Mutating a minibinder against a bacterial ArsR family regulator

The binder covers a largely helical surface on a bacterial ArsR family transcriptional regulator, where residues near the target's N-terminus meet a helix from much later in its chain. Every structure and binding effect described here is computed, and none is measured.

Target: MKIIEIMKVLGDENRLRILNLLYNSDLLCVCDIEEVLKLSQSNTSRHLNKLKILNLINSEKKAQWVYYNINRKKLEKYTFIGEILKNLNDEIFKKDVRNLKIYLKNKKKC

Starting binder, 78 residues: SDELLKRLVKIFAAFWPSYSYAIVFSFVIYYVLKKKGKEKLFLEILKLDKNNEKDKKKIKKKIKPFEELIEKEFEAEQ

Modelled complex:
Amino acid sequence: MKIIEIMKVLGDENRLRILNLLYNSDLLCVCDIEEVLKLSQSNTSRHLNKLKILNLINSEKKAQWVYYNINRKKLEKYTFIGEILKNLNDEIFKKDVRNLKIYLKNKKKC
Amino acid sequence: SDELLKRLVKIFAAFWPSYSYAIVFSFVIYYVLKKKGKEKLFLEILKLDKNNEKDKKKIKKKIKPFEELIEKEFEAEQ
């Protein structure tokens, strides 16, 4: 996979929003992400699959649910990704993090 | 650096439909050019007006060479 293709996958608003949530949390399931971002389940799953194919995120099955987290080894290799995520200062991304924190405080288990 | 990246994003956002791709492109090229000691190329871009047709053509002509520099930098990491 060429770096330009990685950049194209990263360069989608909803995929950056998903990565930003995962960067600011440990493990999230599909329902956490779709609720915080107000995306459909199919839309959210499609984006997660594209990120997983590039090994930007890991998945882990716990009981009947699949959880996702950032692949930290990939960020060590491509340090610019971590710099992007640290510097997502536009209001859409800041709002997503605030919504995530509210959601996690009130969350029932997936 | 933070202000320079914001200015680069605004300039490059005129050349792709995705603002988020302009963010990614700006960070990656900033990283690559700083690593290679070629920061003066940022100054050349920052002097140009993205709303001026001649300047837009100049910026557009730099995009493909920048993509090639990015590809070379990350090929060497394999």

The binder's helix 2 lies across target M7, L10, G11, F80 and I84, while its helix 4 meets I3, I4 and Y78. Each variant is compared with the parent sequence, meaning the best design so far. All mutations are in the binder.

The first is I23A, in helix 2, where the isoleucine only grazes target I84, L88, D90 and F93. The predicted effect is strongly negative. Alanine keeps no consistent contact with the target. Such light contacts hardly explain the loss, though isoleucine may help fill the edge of the interface or support its own helix.

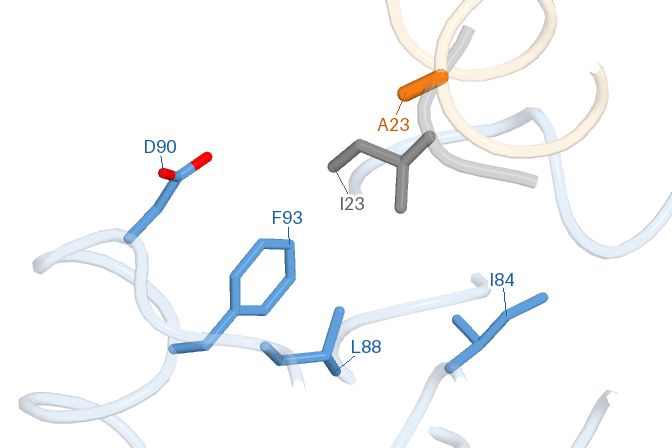
I23A near target I84, L88, D90 and F93, with the old side chain gray, the new one orange and target residues blue. Only one of the repeated predictions is pictured each time, with dashes for its possible hydrogen bonds; the description keeps to bonds found in a majority of the models.

Y21M replaces a helix 2 tyrosine that lies against target M7, K8 and G11 and makes a backbone-to-backbone hydrogen bond with G11. This variant is far less likely to bind, by the model, and cannot be placed reliably on the target. Glycine leaves an exposed patch that a flat ring probably covers better than a flexible chain.

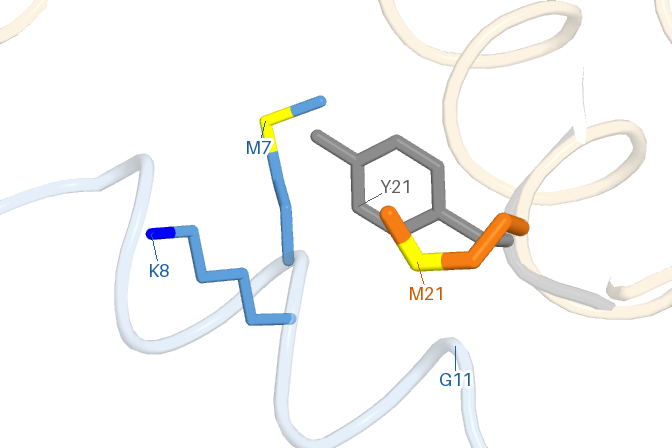
Y21M with target M7, K8 and G11.

In the binder's C-terminal loop, E77L changes a glutamate that just brushes target K77 and Y78. Predicted binding is essentially unchanged. Leucine rests against both residues and hydrogen-bonds to K77 through the backbone, and binder E71 gains contact with I3. Extra contact at this margin seems to be worth little, and the parent stays.

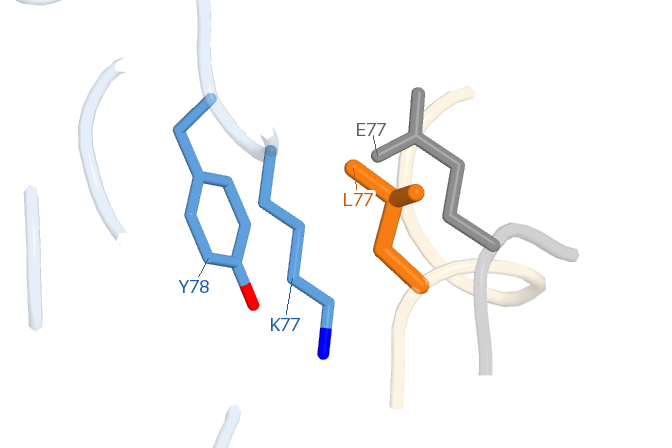
E77L with target K77 and Y78.

F74I alters helix 4, where the phenylalanine nestles among target I3, Y78 and F80. The calculation heavily disfavors it. No dependable binding arrangement emerges, perhaps because a short, branched side chain cannot span this aromatic cluster.

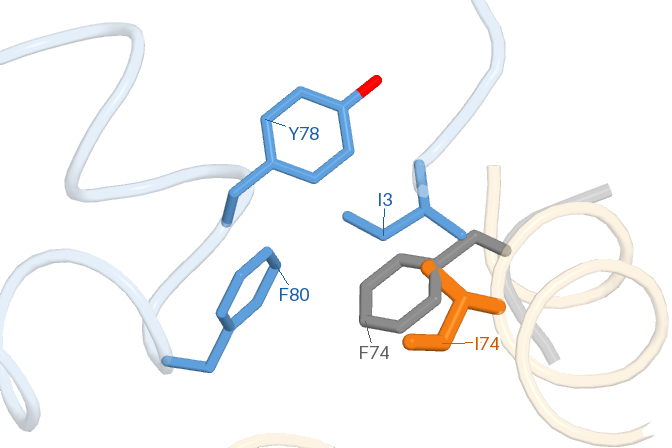
F74I with target I3, Y78 and F80.

V24I adds one carbon to a helix 2 valine seated against target M7, L10 and I84. It is predicted to impair binding. Isoleucine keeps those neighbors and also reaches L16, so the likely problem is crowding in a space that valine already fills.

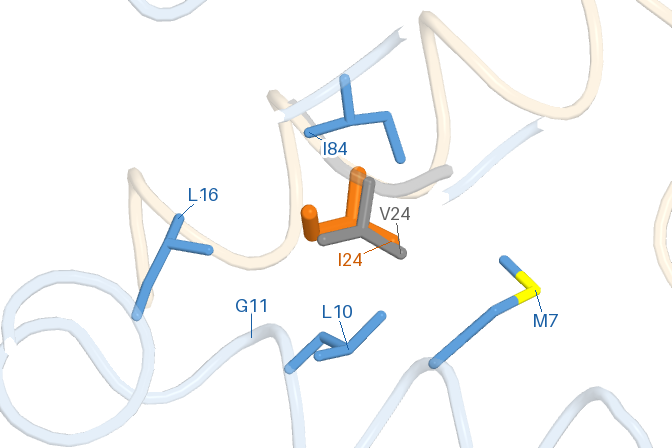
V24I among target M7, L10, G11, L16 and I84.

Farther along helix 2, Y31H replaces a tyrosine that has only a glancing contact with target T79. Here the predicted effect is positive. Histidine settles against F80, and the gain could come from that contact or simply from removing an awkwardly large ring. Y31H is carried into the parent sequence.

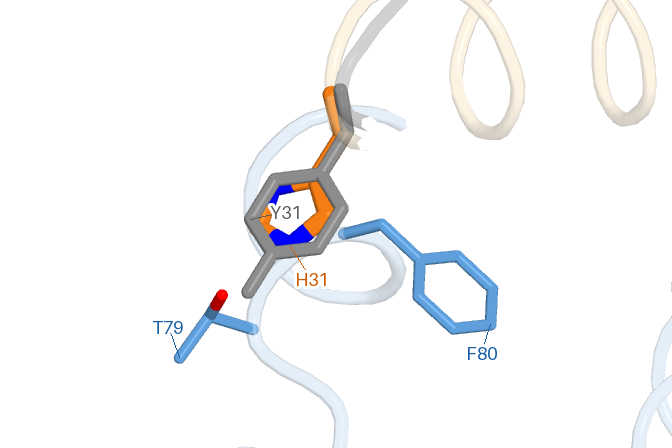
Y31H beside target T79 and F80.

Q78L changes the binder's last residue, which skims target M1. The variant is disfavored by the calculation. Leucine lies against M1 and I6, and binder E77 picks up target Y78. These added contacts do not explain the decline.

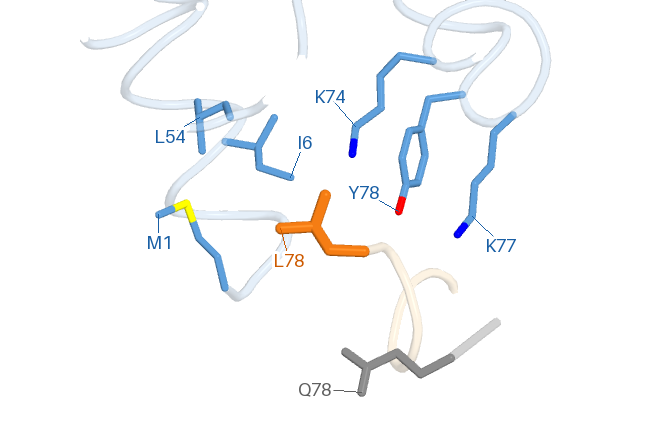
Q78L near target M1, I6, K77 and Y78, with the old binder laid onto the new pose.

S20N affects a helix 2 serine that, in the current parent, sits against target G11, D12 and E13 and hydrogen-bonds to the E13 backbone. It is predicted to impair binding severely. Asparagine touches G11 and L16 instead, and both the E13 bond and the backbone bond between binder Y21 and G11 disappear. Binder E77 gains a salt bridge to target K77 and a hydrogen bond to Y78, without rescuing the variant. The larger side chain probably keeps the helix from approaching the target backbone closely.

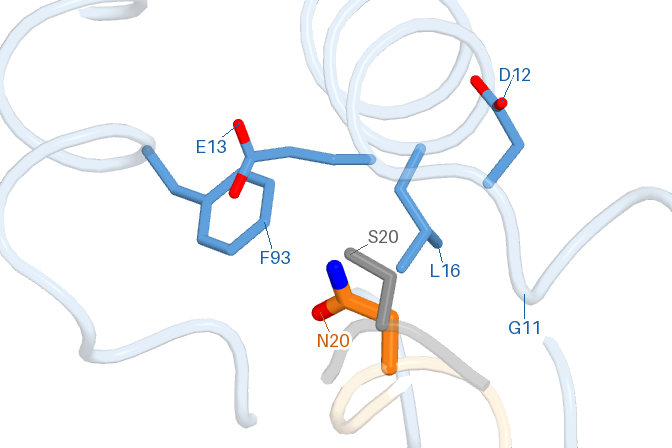
S20N with target G11, D12, E13 and L16.

Next door, Y19K swaps out a tyrosine with only faint contact to target D90. The calculation has no real preference. Lysine forms a salt bridge with D90, but an exposed charge pair may barely repay the cost of displacing water. The parent keeps Y19.

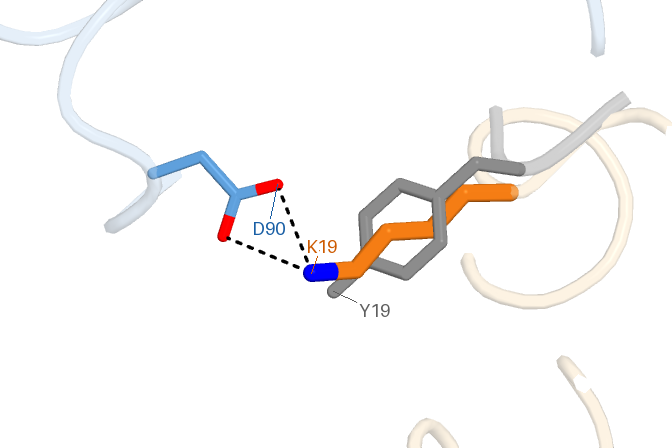
Y19K beside target D90.

H31G removes the side chain that rests on target F80. By the model, this variant is about as likely to bind as its parent. Glycine has no lasting target contact, which suggests that the earlier gain owed more to losing tyrosine than to touching F80. H31 is retained.

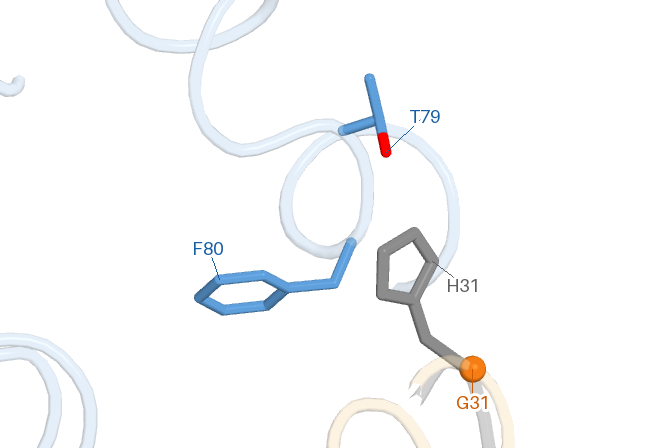
H31G near target T79 and F80.

F27M replaces a helix 2 ring lying across target E83, I84 and N87. The predicted effect is negative. Methionine still meets I84 and N87 but loses E83, so a narrow side chain seems to cover this helix face less well.

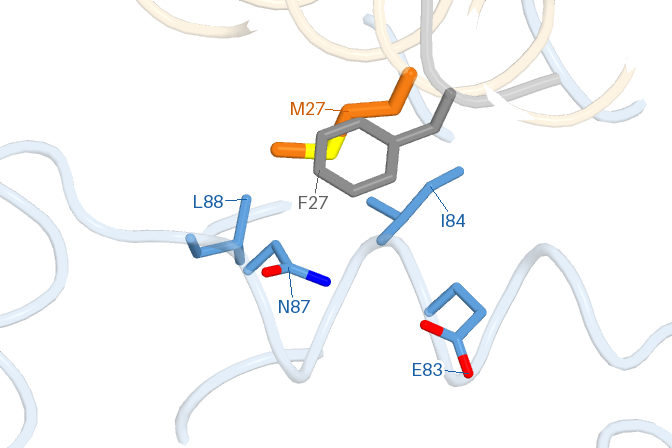
F27M with target E83, I84, N87 and L88.

F74M puts methionine in place of the phenylalanine among target I3, Y78 and F80. The variant is much less likely to bind, by the model. Methionine keeps I3 and F80 but misses Y78. Binder E71 gains contacts with K2 and I3, including a hydrogen bond to the I3 backbone, while binder S20 loses D12. As with isoleucine, being hydrophobic does not appear to be enough here.

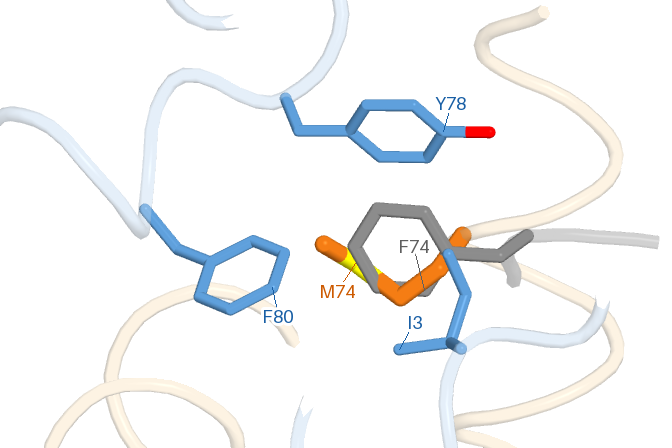
F74M with target I3, Y78 and F80.

F27W enlarges the ring that covers target E83, I84 and N87. Its predicted effect is neutral. Tryptophan keeps the same partners, which, together with the methionine result, suggests that this site wants a broad aromatic face and has room to spare. F27 stays.

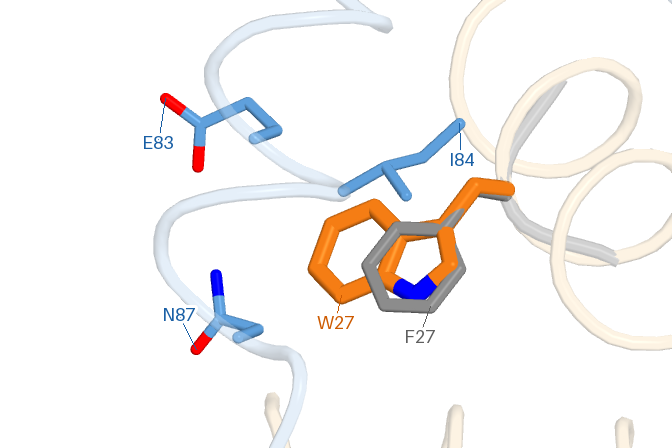
F27W against target E83, I84 and N87.

V28F changes a helix 2 valine tucked against target M7 and F80. It is strongly disfavored by the calculation. The ring keeps both and extends to I3 and I84, but binder F74 loses its contact with target Y78. The added bulk probably intrudes on the cluster that F74 occupies.

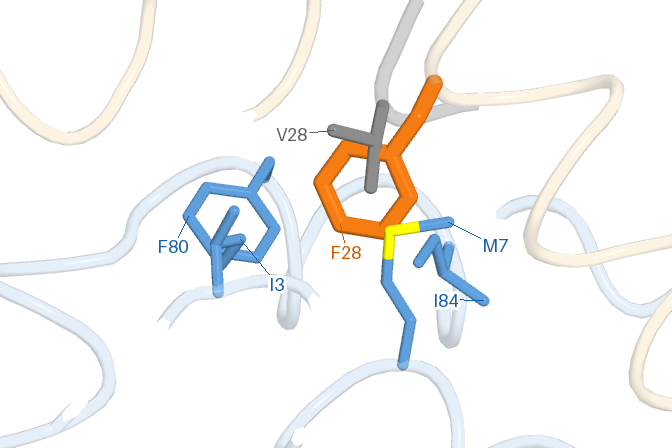
V28F among target I3, M7, F80 and I84.

F74Y adds a hydroxyl to the ring that contacts target I3, Y78 and F80. The calculation rates it about level with the parent. Tyrosine preserves all of these contacts, consistent with the ring being what matters. The parent keeps phenylalanine.

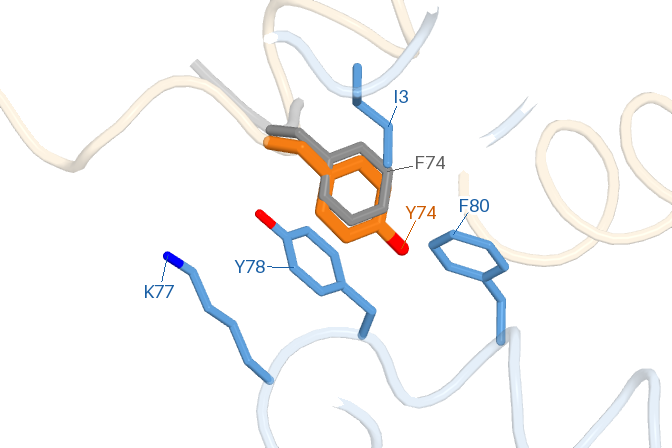
F74Y with target I3, K77, Y78 and F80.

F74E brings a negative charge to that same site between target I3, Y78 and F80. It is predicted to impair binding. Glutamate leaves the aromatic residues to lie against K2 and I3 and hydrogen-bond to their backbone. Binder I70 gains I4, while binder Y21 loses its backbone bond to G11. The new hydrogen bonds may partly offset the missing ring, which would explain a milder loss than with isoleucine or methionine.

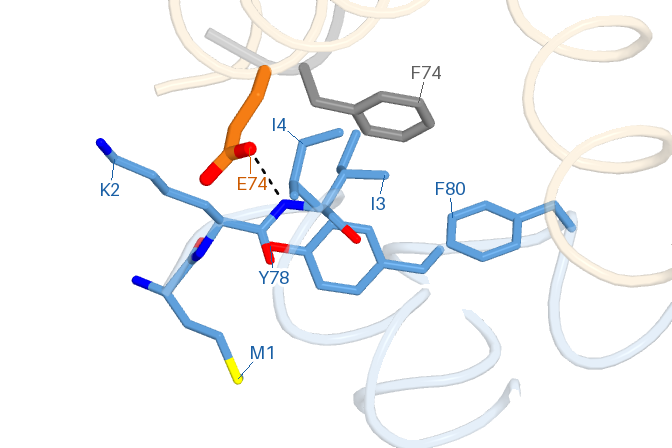
F74E with target K2, I3, Y78 and F80.

I70H replaces a helix 4 isoleucine that leans on target I3 and M7. The predicted effect is sharply negative. The binder shifts on the target, leaving histidine in only slight contact with M1, K2 and I3. Binder E68 forms a salt bridge with K2, and binder L69 and E71 make backbone bonds to I3 and M1 respectively, but the contacts of binder S20 with D12 and E71 with I4 are lost. A polar ring likely suits this greasy patch poorly.

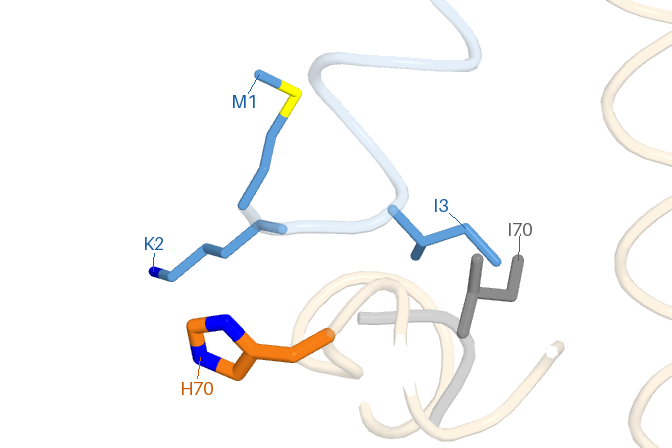
I70H near target M1, K2 and I3, with the old binder laid onto the new pose.

V28E substitutes glutamate for the valine against target M7 and F80. The model makes this variant far less likely to bind and finds no convincing placement for it. Burying a charge among hydrophobic side chains is the probable cost.

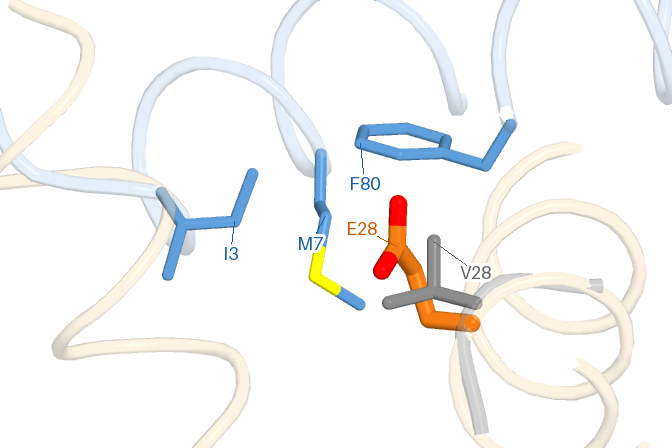
V28E near target I3, M7 and F80, with the variant laid onto the earlier design's pose.

E75D shortens a glutamate in the loop after helix 4 that has no regular contact with the target. It is predicted to improve binding. Aspartate lies against target K2 and I3 and hydrogen-bonds to the I3 backbone. Its shorter side chain may hold the carboxylate well for capping the start of the target's first helix, where backbone NH groups lack partners. E75D is carried forward.

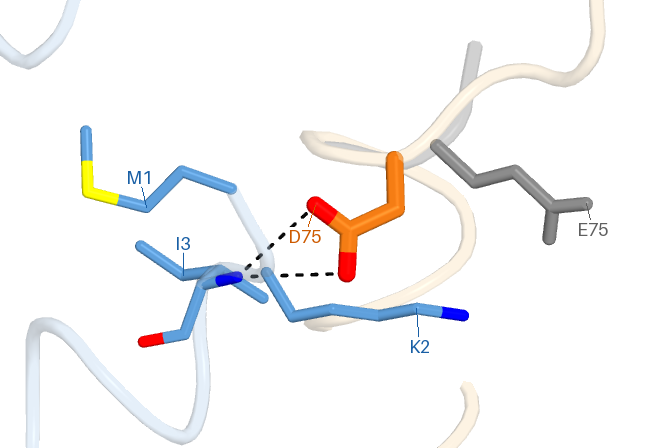
E75D with target M1, K2 and I3.

The best design overall is Y31H/E75D, which the calculation strongly favors over the starting binder and models with a confident interface.

Final binder: SDELLKRLVKIFAAFWPSYSYAIVFSFVIYHVLKKKGKEKLFLEILKLDKNNEKDKKKIKKKIKPFEELIEKEFDAEQ

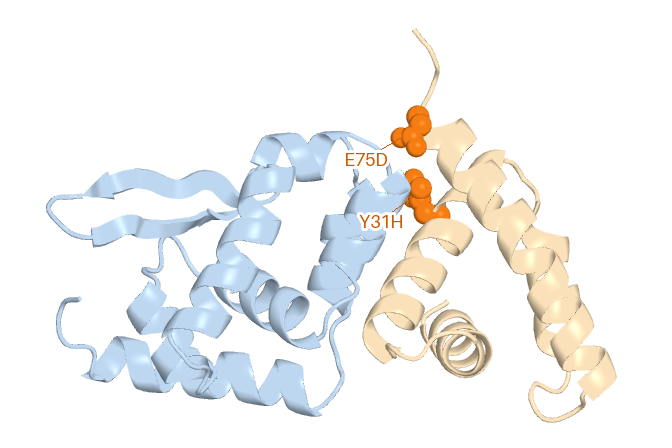
The final complex, with the target pale blue, the binder pale orange and side chains that differ from the start as orange spheres.

For this target, the predictions favor a closely fitted hydrophobic center. Binder V24 and V28 suit the patch around target M7, L10, F80 and I84 as small nonpolar residues, and I70 supplies an aliphatic side chain against I3 and M7. Aromatic rings are favored around that center: tyrosine at binder position 21 over target G11, phenylalanine or tryptophan at 27 along E83, I84 and N87, and phenylalanine or tyrosine at 74 among I3, Y78 and F80.

At the edges, the predictions favor a small serine at binder position 20 and aspartate at 75, each hydrogen-bonding to the target backbone. Isoleucine is preferred to alanine at 23, and histidine or glycine does well at 31. They argue against extra bulk at 20, 24 or 28, charge at 28, histidine at 70, and giving up the rings at 21, 27 or 74. Added peripheral contacts from binder positions 19, 77 and 78 bring no predicted gain.